User: I have two chains to understand. The target is a NIPSNAP family protein from an unclassified Pseudomonas, possibly one domain of it: MITCHLKYQIDPYQIEAFEHYSKLWIGIVNRMGGTHHGYFLPAEGASNVAYCLFSFPSLSDYERYRKESETDPECISTFALAQEKRFIVSSERTFLRPVLD
The binder is a nanobody of 122 residues, and this is its starting sequence: QVQLQESGGGLVQAGGSLRLSCAASGSISSFPYTGWYRQAPGKEREFVATIFSSGTTVYADSVKGRFTISRDNAKNTVYLQMNSLKPEDTAVYYCAVSEYSDGPSYSSYSYWGQGTQVTVSS

Computed backbone of the complex, before any changes:
């Protein structure tokens, strides 16, 4: 199992748009063979940083998910939403080995 | 490392057409997606169109039905055919490529061109 950690720099004036985006991707990852662990939005501290975590059984399963997302209608519409609204300024992706239990 | 060079900009009357080209120094087919952005004076850079390695295309609402993005892998070139141009399409147009598609985050582009000016007169 491999876990993807994403750290987002977001537009603090568009938190509601980012939250909507987050809910869409939670559903997408879960139906496309992953397990989404949630998005974590600002509560106290920095107003422009958010995180998410999701896992796939392997990096090859993650790669298959990425390629399939290029033709999935929901992924495409969610991509277009982020491009139009521009609530994500930047992101940093790290793959981690999970320790559970 | 890849270098991107836009061309095909210029002055055109409203209702006219232009075709922009973006030539890459490396293989453009190795990038999961390639896109066009534009920036008008005093405004932020905005999304215009994306083409994925699969051939799937995505457009901003403001250009849908008027603009067409396409790719010629043999020539390492991406095109933007712009029809029914309006004065509000006046901007510097940039092409960009991404090295990898990152699931929940498609906002990152790895390399950008220098830009080509498009001016649409009324």
């Amino acid at each position: 199992m491999i876990t993807c950690h994403l750290k987002y720099q977001i537009d603090p004036y568009q938190i509601e748009a980012f939250e909507h985006y987050s809910k869409l991707w939670i559903g997408i990852v879960n139906r496309m063979g992953g397990t989404h662990h949630g998005y974590f939005l600002p509560a106290e501290g920095a107003s422009n940083v958010a995180y998410c975590l999701f896992s796939f059984p392997s990096l090859s399963d993650y790669e298959r998910y990425r390629k399939e997302s290029e033709t999935d209608p929901e992924c495409i519409s969610t991509f277009a939403l982020a491009q139009e609204k521009r609530f994500i300024v930047s992101s940093e992706r790290t793959f981690l080995r999970p320790v559970l239990d | 490392q890849v270098q991107l060079q836009e061309s095909g900009g210029g002055l055109v009357q409203a209702g006219g057409s232009l075709r922009l080209s973006c030539a890459a120094s490396g293989s453009i087919s190795s990038f999961p997606y390639t896109g066009w952005y534009r920036q008008a004076p005093g405004k932020e850079r905005e999304f215009v169109a994306t083409i994925f390695s699969s051939g799937t295309t995505v457009y901003a609402d403001s250009v849908k039905g008027r603009f067409t993005i396409s790719r010629d892998n043999a020539k390492n070139t991406v095109y933007l055919q712009m029809n029914s141009l309006k004065p509000e399409d006046t901007a510097v147009y940039y092409c960009a490529v991404s090295e990898y598609s990152d699931g929940p985050s498609y906002s990152s582009y790895s390399y950008w061109g220098q830009g080509t000016q498009v001016t649409v007169s009324s």
How does it sit, before any edits?

Advisor: Everything here comes from computation: nobody has made or tested any of these binders, and both the structures and the effects on binding are predictions. Numbers simply count along each chain.

The binder's CDR2 lies along a helical stretch of the target. T50 and F52 pack on the target's F79, F52 also meets E70, and S53, S54 and T56 hydrogen-bond to E70. Y33 in CDR1 and Y106 in CDR3 pack on F79 too. The rest of CDR3 reaches the strands: D102 forms a salt bridge with the target's R93, and P104 packs on L6, W25 and F54. Framework residues Y37, R45 and F47 hold the edge near Q83 and R86. This is the first working design.

User: Take T to A at position 56 in CDR2, with S to R at position 108 in CDR3. What does that mutant do?

Advisor: It scores level with the working design, which stays as it is. T56 hydrogen-bonds to the backbone of the target's E70 and packs on I76; A56 only grazes I76. R108 has the same faint contact with S91 that S108 has. S54 now reaches E70's backbone with its side chain instead of using its own backbone, which may help offset the lost T56 bond.

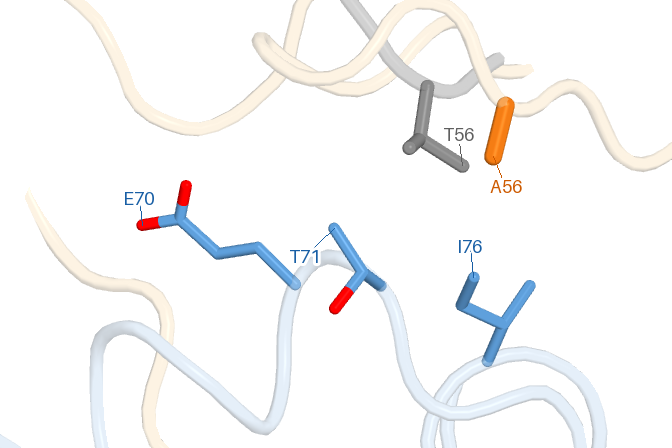
T56A beside the target's E70, T71 and I76, with the old side chain in gray, the new one in orange and the target's residues in blue. Only one of the repeated predictions is pictured each time, with dashes for its possible hydrogen bonds; the description keeps to bonds found in a majority of the models.

User: Next, from the same working design: Y to S at position 33, V to L at position 58 and Y to A at position 106. These touch all three regions we care about least equally, so what happens?

Advisor: This mutant scores far below the working design and is not kept. The model finds no placement it trusts, so there are no new contacts to read. Before the edits, Y33 and Y106 both pack on the target's F79, while V58 lightly touches I76 and A80. Serine and alanine are small and not aromatic, so losing both rings beside F79 is a plausible cause, but the edits are not separated.

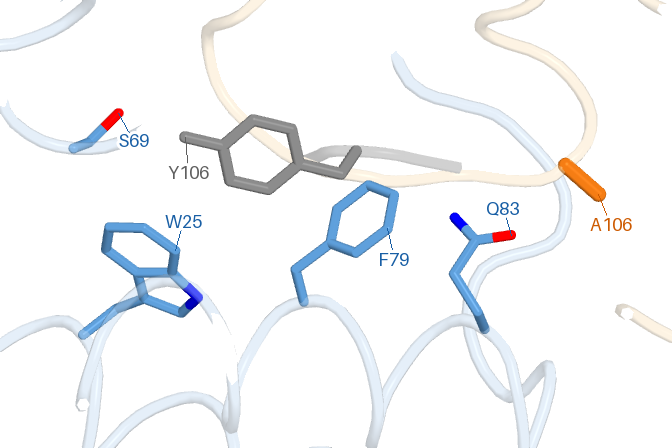
Y106A laid onto the earlier design's pose, near the target's W25, S69, F79 and Q83.

User: What about T to V at position 50, S to N at position 54 and Y to R at position 106?

Advisor: Less likely to bind, by the model, and plainly so; the working design stands. The binder shifts. T50 and Y106 both pack on the target's F79 beforehand, but V50 and R106 make no steady contact. N54 merely brushes I76, where S54 had held E70. F52 trades E70 for I76, and T56 loses its bond to E70's backbone. A charged arginine is probably a poor stand-in for an aromatic ring beside F79, though the other edits may share the blame.

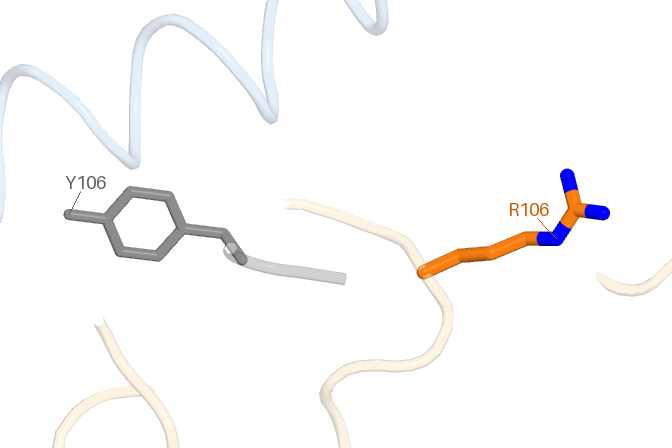
Y106R, with the old binder laid onto the new pose; no target residue is close enough to be drawn.

User: Now two edits within CDR2: S to G at position 53 and T to I at position 56.

Advisor: The score falls far below that of the working design, which is retained. No trustworthy pose emerges. S53 hydrogen-bonds to the target's E70, and T56 bonds to E70's backbone while packing on I76. Neither glycine nor isoleucine has a side chain that can make such bonds. Losing the one at 56 is unlikely to be the whole story, since A56 gives it up as well and that mutant scores level.

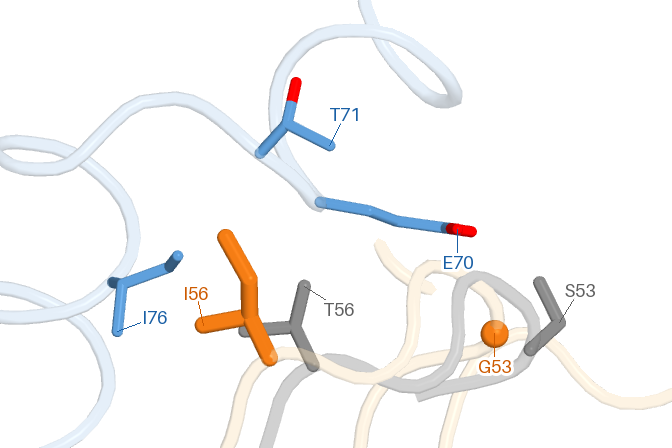
S53G and T56I beside the target's E70, T71 and I76.

User: Try P to A at position 32, T to N at position 56, S to I at position 101 and S to D at position 108.

Advisor: This one scores far above the working design and replaces it, so all four edits carry forward. The binder resettles. S101 had offered only a backbone hydrogen bond to the target's R66; I101 packs on W25, S69, C75 and F79. N56 keeps both of T56's contacts, with E70's backbone and I76. A32 still just grazes E70, and D108 finds nothing steady. Elsewhere, Y100 gains Y62, while P104 lets go of W25 and F54. A greasy isoleucine suits a patch containing W25 and F79, which may explain much of the gain, but no mutant tests it alone.

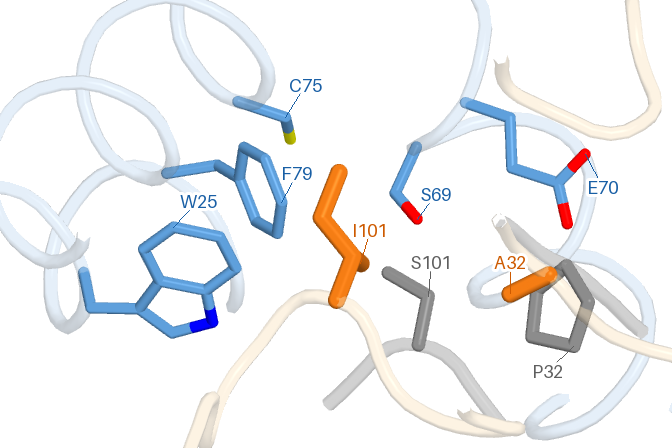
P32A and S101I, with the old binder laid onto the new pose, near the target's W25, S69, E70, C75 and F79.

User: From this new working design, consider F to Y at position 52, D to E at position 102, P to A at position 104 and S to T at position 105.

Advisor: By the model, this mutant is far less likely to bind, and the edits are dropped. Its pose can't be relied on. In the working design, F52 packs on the target's I76 and F79, P104 packs on F79, and S105 bonds to the backbone of V89. D102 is busiest: it packs on W25, bonds to Y65 and pairs with the positive charge of R93, while its backbone bonds to Y8 and Y21. Glutamate keeps the charge but is longer, so it may not fit the same spot. The bundle can't settle which edit hurts.

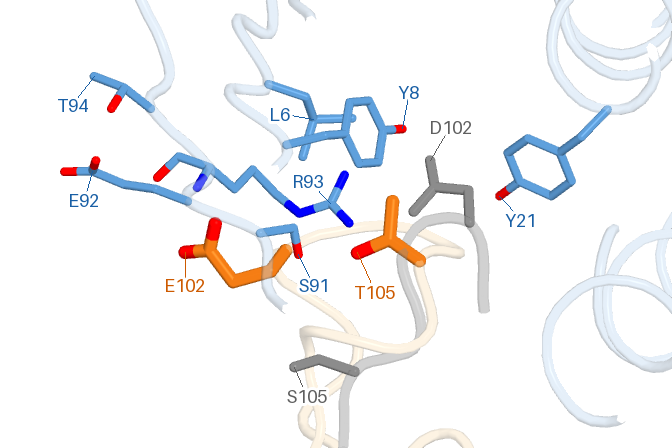
D102E and S105T laid onto the earlier design's pose, near target residues including Y8, Y21, S91 and R93.

User: And I to L at position 28 in CDR1, together with E to D at position 99 in CDR3?

Advisor: The mutant scores above the working design and takes its place, carrying both edits. E99 makes a backbone hydrogen bond to the target's R66. D99 keeps it and adds a salt bridge between its side chain and R66. Position 28 has no steady target contact before or after, while V58 gains packing on F79. The new pairing of opposite charges is the likeliest reason, though the edits are not tested apart.

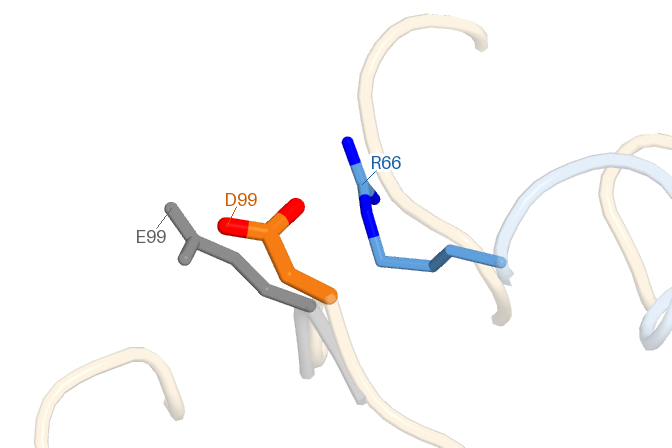
E99D beside the target's R66.

User: Now N to I at position 56, I to E at position 101 and D to S at position 108.

Advisor: It scores far below the working design, which remains in place. The model commits to no pose. Beforehand, N56 packs on the target's I76, I101 packs on W25, S69, C75 and F79, and D108 has no steady contact. Putting a charged glutamate where isoleucine meets W25 and F79 is a likely source of trouble, but I56 and S108 arrive with it.

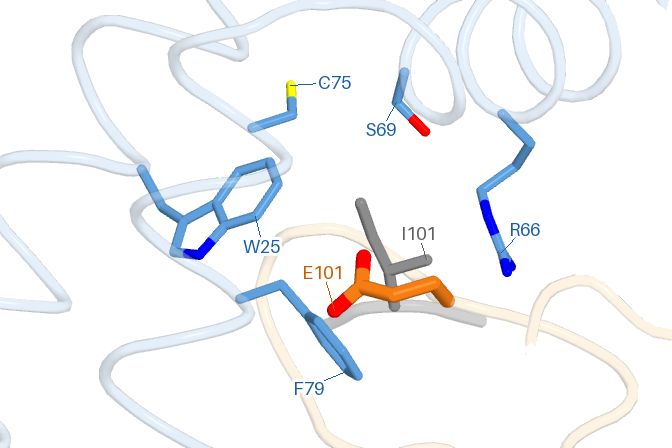
I101E near the target's W25, R66, S69, C75 and F79.

User: How about F to G at position 52, Y to F at position 100, G to L at position 103 and S to Y at position 105?

Advisor: Again far less likely to bind, by the model, and the working design is unchanged. With no dependable pose, only the old contacts can be described. F52 packs on the target's I76 and F79; Y100 packs on Y62, R66 and R93; G103 lightly touches S91 and R93; S105 bonds to V89's backbone. Glycine has no side chain with which to replace F52's packing, which may contribute. The effects of the other edits remain tangled with it.

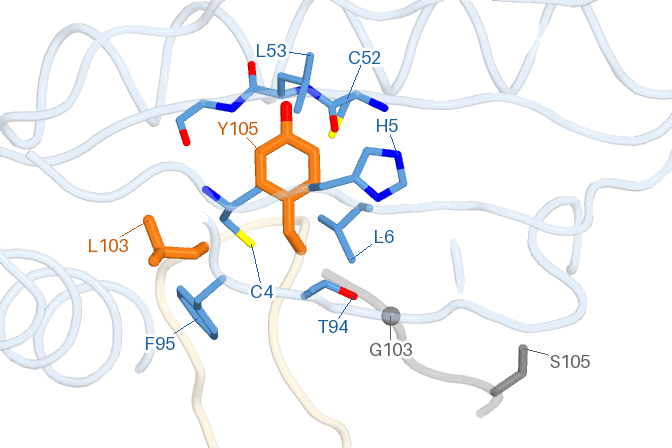
G103L and S105Y laid onto the earlier design's pose, near target residues including L6, F54 and F95.

User: Next, A to S at position 32, Y to E at position 33 and D to P at position 99.

Advisor: This mutant lands far below the working design and is set aside, even though much of the interface survives. S32 still packs on the target's E70 and adds a hydrogen bond to it. E33 still packs on F79, as Y33 does. P99 keeps the backbone bond to R66 but loses D99's salt bridge, and both Y37's packing on Q83 and V58's on F79 disappear. Proline has no charge to offer R66, which may account for part of the drop.

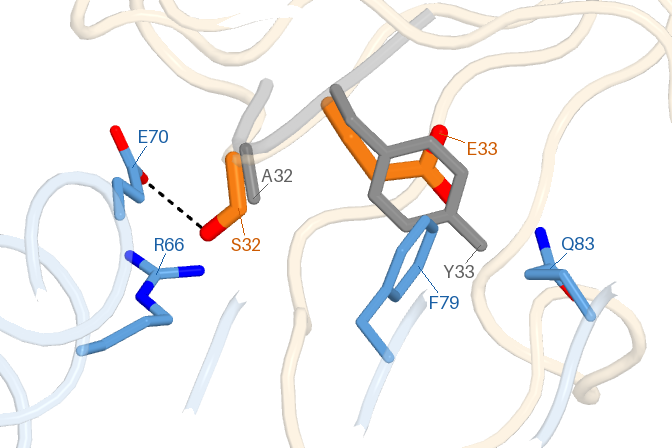
A32S and Y33E near the target's R66, E70, F79 and Q83.

User: What if Y becomes K at position 100 and G becomes F at position 103?

Advisor: The score drops below that of the working design, plainly but not drastically, so neither edit is kept. The binder shifts. Y100 packs on the target's Y62, R66 and R93; K100 barely reaches R66. F103 moves onto W25, S69, C75 and F79, the patch I101 occupies, and I101 loses S69 and F79. D99's backbone bond to R66 goes too. Lysine's positive charge is probably unwelcome near R66 and R93, though F103 could matter as much.

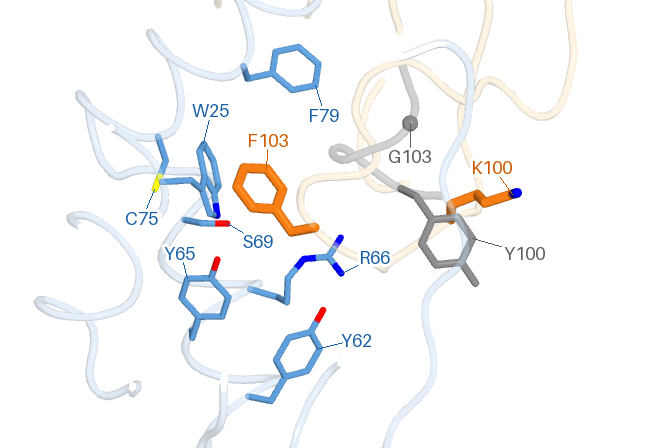
Y100K and G103F, with the old binder laid onto the new pose, near target residues including W25, Y62, R66 and F79.

User: Consider Y to V at position 33, S to R at position 54 and D to S at position 102.

Advisor: Plainly below the working design, which holds its place. V33 still packs on the target's F79. R54 gains ground: it packs on K67, E70 and T71 and bonds to K67's backbone, where S54 bonds only to E70's. S102 keeps W25 and finds S69, but it cannot form D102's salt bridge with R93. Losing that charge pair may outweigh the new contacts, although all three edits change together.

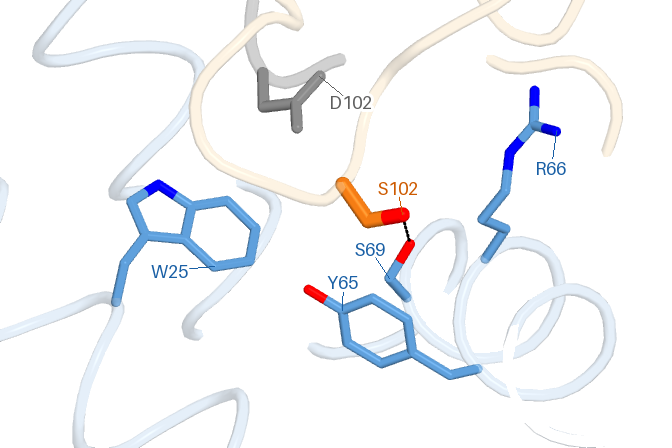
D102S, with the old binder laid onto the new pose, near the target's W25, Y65, R66 and S69.

User: Now Y to I at position 33, F to N at position 52, V to M at position 58 and P to H at position 104.

Advisor: The model rates this mutant far less likely to bind, and the working design stays. It gives no reliable pose. All four original residues pack on the target's F79, with F52 also touching I76 and V58 also touching A80. Asparagine is smaller and more polar than phenylalanine, so it probably serves that greasy surface poorly. How much each edit costs is unknown.

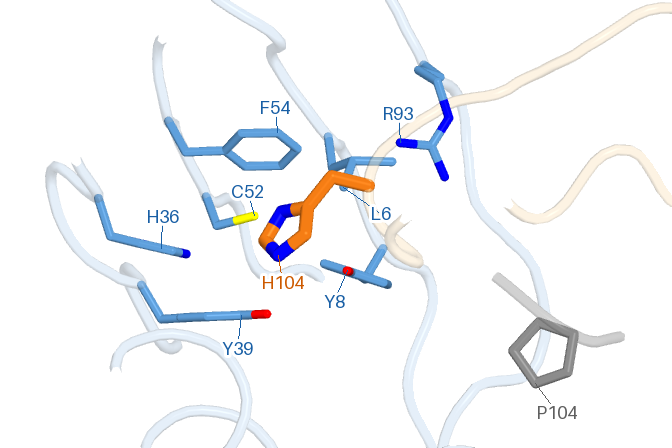
P104H laid onto the earlier design's pose, near target residues including L6, Y8, F54 and R93.

User: And A to P at position 32, D to E at position 99 and I to G at position 101?

Advisor: Far below the working design, so none of these is adopted. The pose moves. P32 only grazes the target's E70, on which A32 packs. E99 has no steady contact, losing both the backbone bond and the salt bridge to R66. G101 makes a backbone bond to R66 but gives up I101's packing on W25, S69, C75 and F79. With no side chain, glycine cannot cover that patch, a likely part of the loss.

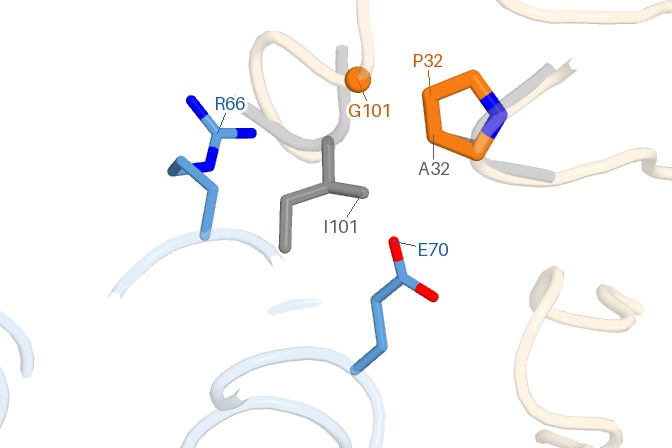
A32P and I101G, with the old binder laid onto the new pose, near the target's R66 and E70.

User: Three more in CDR3: S to D at position 98, S to N at position 107 and Y to A at position 109.

Advisor: This mutant scores above the working design and becomes the new one, with all three edits carried forward. The contacts don't explain why. Positions 98 and 109 have no steady target contact before or after, and position 107 swaps a faint touch on the target's S91 for one on V89. The only clear gain is elsewhere, a backbone hydrogen bond from D61 to E84.

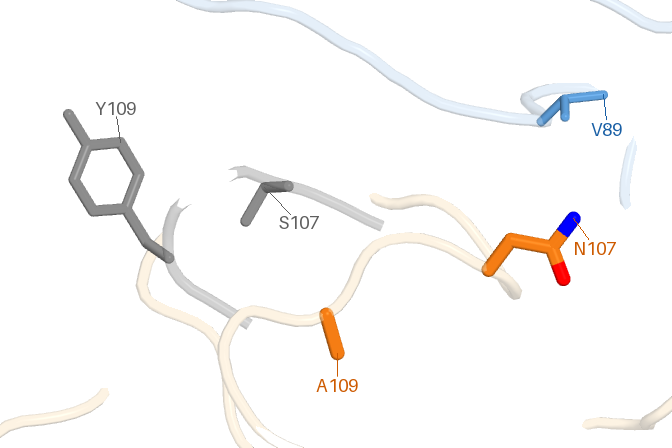
S107N and Y109A, with the old binder laid onto the new pose, near the target's V89.

User: From there, F to Y at position 52 and D to N at position 102.

Advisor: It is far less likely to bind, by the model, and the working design is kept. The pose is not one to trust. F52 packs on the target's I76 and F79, while D102 packs on W25, bonds to Y65 and forms the salt bridge with R93. Asparagine is close to aspartate in size but uncharged, so the lost attraction to R93 is a reasonable suspect. Y52 may also contribute.

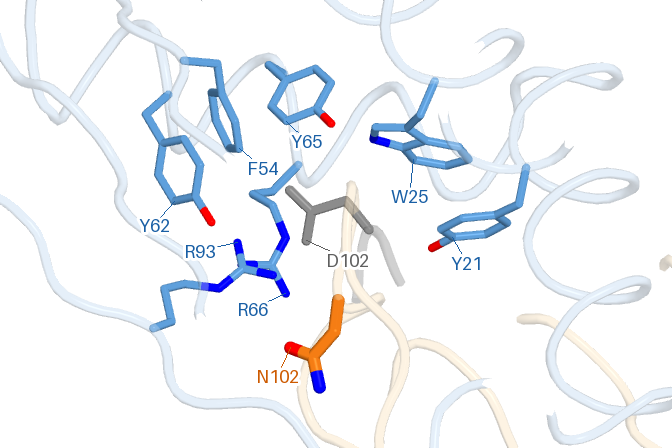
D102N near target residues including W25, Y65, R66 and R93.

User: Last, I to T at position 101, D to S at position 102, S to L at position 105 and Y to F at position 106.

Advisor: The score is far below that of the working design, which survives unchanged. The binder shifts. T101 drops I101's packing for a backbone bond to the target's R93, and S102 barely touches R93. L105 leaves I88 and V89 for W25, and F106 leaves R86 and I88 for W25 and F79. The new packing on W25 does not rescue the score, perhaps because the D102 charge pair is gone.

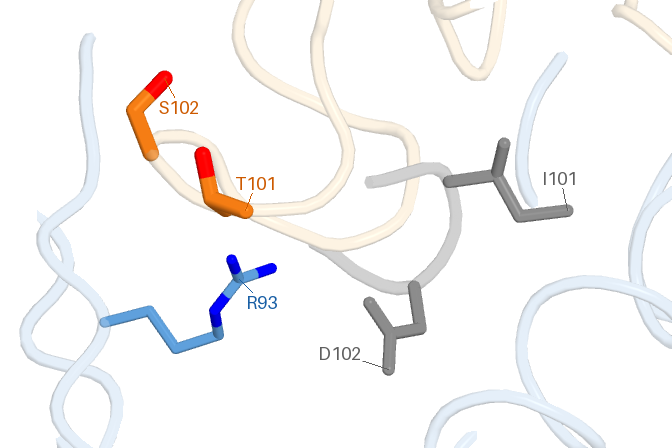
I101T and D102S, with the old binder laid onto the new pose, near the target's R93.

User: So which design comes out on top?

Advisor: The one carrying the edits at positions 28, 32, 56, 98, 99, 101, 107, 108 and 109. It scores far above the starting design, and the model is confident in its interface. Its sequence is: QVQLQESGGGLVQAGGSLRLSCAASGSLSSFAYTGWYRQAPGKEREFVATIFSSGNTVYADSVKGRFTISRDNAKNTVYLQMNSLKPEDTAVYYCAVDDYIDGPSYNDASYWGQGTQVTVSS

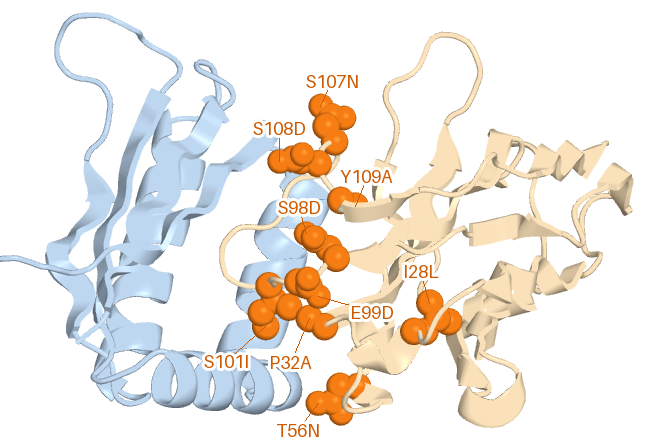
The whole final complex, target in pale blue and binder in pale orange, with the side chains that differ from the start as orange spheres.

User: What does this target want from a binder, then?

Advisor: The predictions favor a greasy center with charges placed around it. At the center, I101 covers the target's W25, S69, C75 and F79; glutamate, glycine and threonine there all appear in mutants that score far lower. Around F79, the model favors keeping aromatic Y33 and F52, along with V58. Every replacement tried at these positions falls in a losing mutant, even F52 to tyrosine, though always alongside other edits.

For charge, it favors aspartate at 102, facing R93, and at 99, facing R66. Glutamate, serine and asparagine at 102 all sit in losing mutants, as do proline and a return to glutamate at 99. Y100 appears worth keeping beside Y62, R66 and R93, and lysine there looks risky.

Along E70, small polar residues suit CDR2: S53, S54 and N56. Alanine at 56 is tolerated in one mutant, while isoleucine appears only in mutants that score far lower. At the far edge, the predictions favor leaving G103 small and keeping S105, which bonds to V89's backbone, and Y106, which packs on R86 and I88 in the final design.

The things to avoid are charge against the W25 and F79 patch, lost charge opposite R93, and the assumption that more contacts mean a better score. Because the edits came in groups, each of these is a lead to test singly, not a settled rule.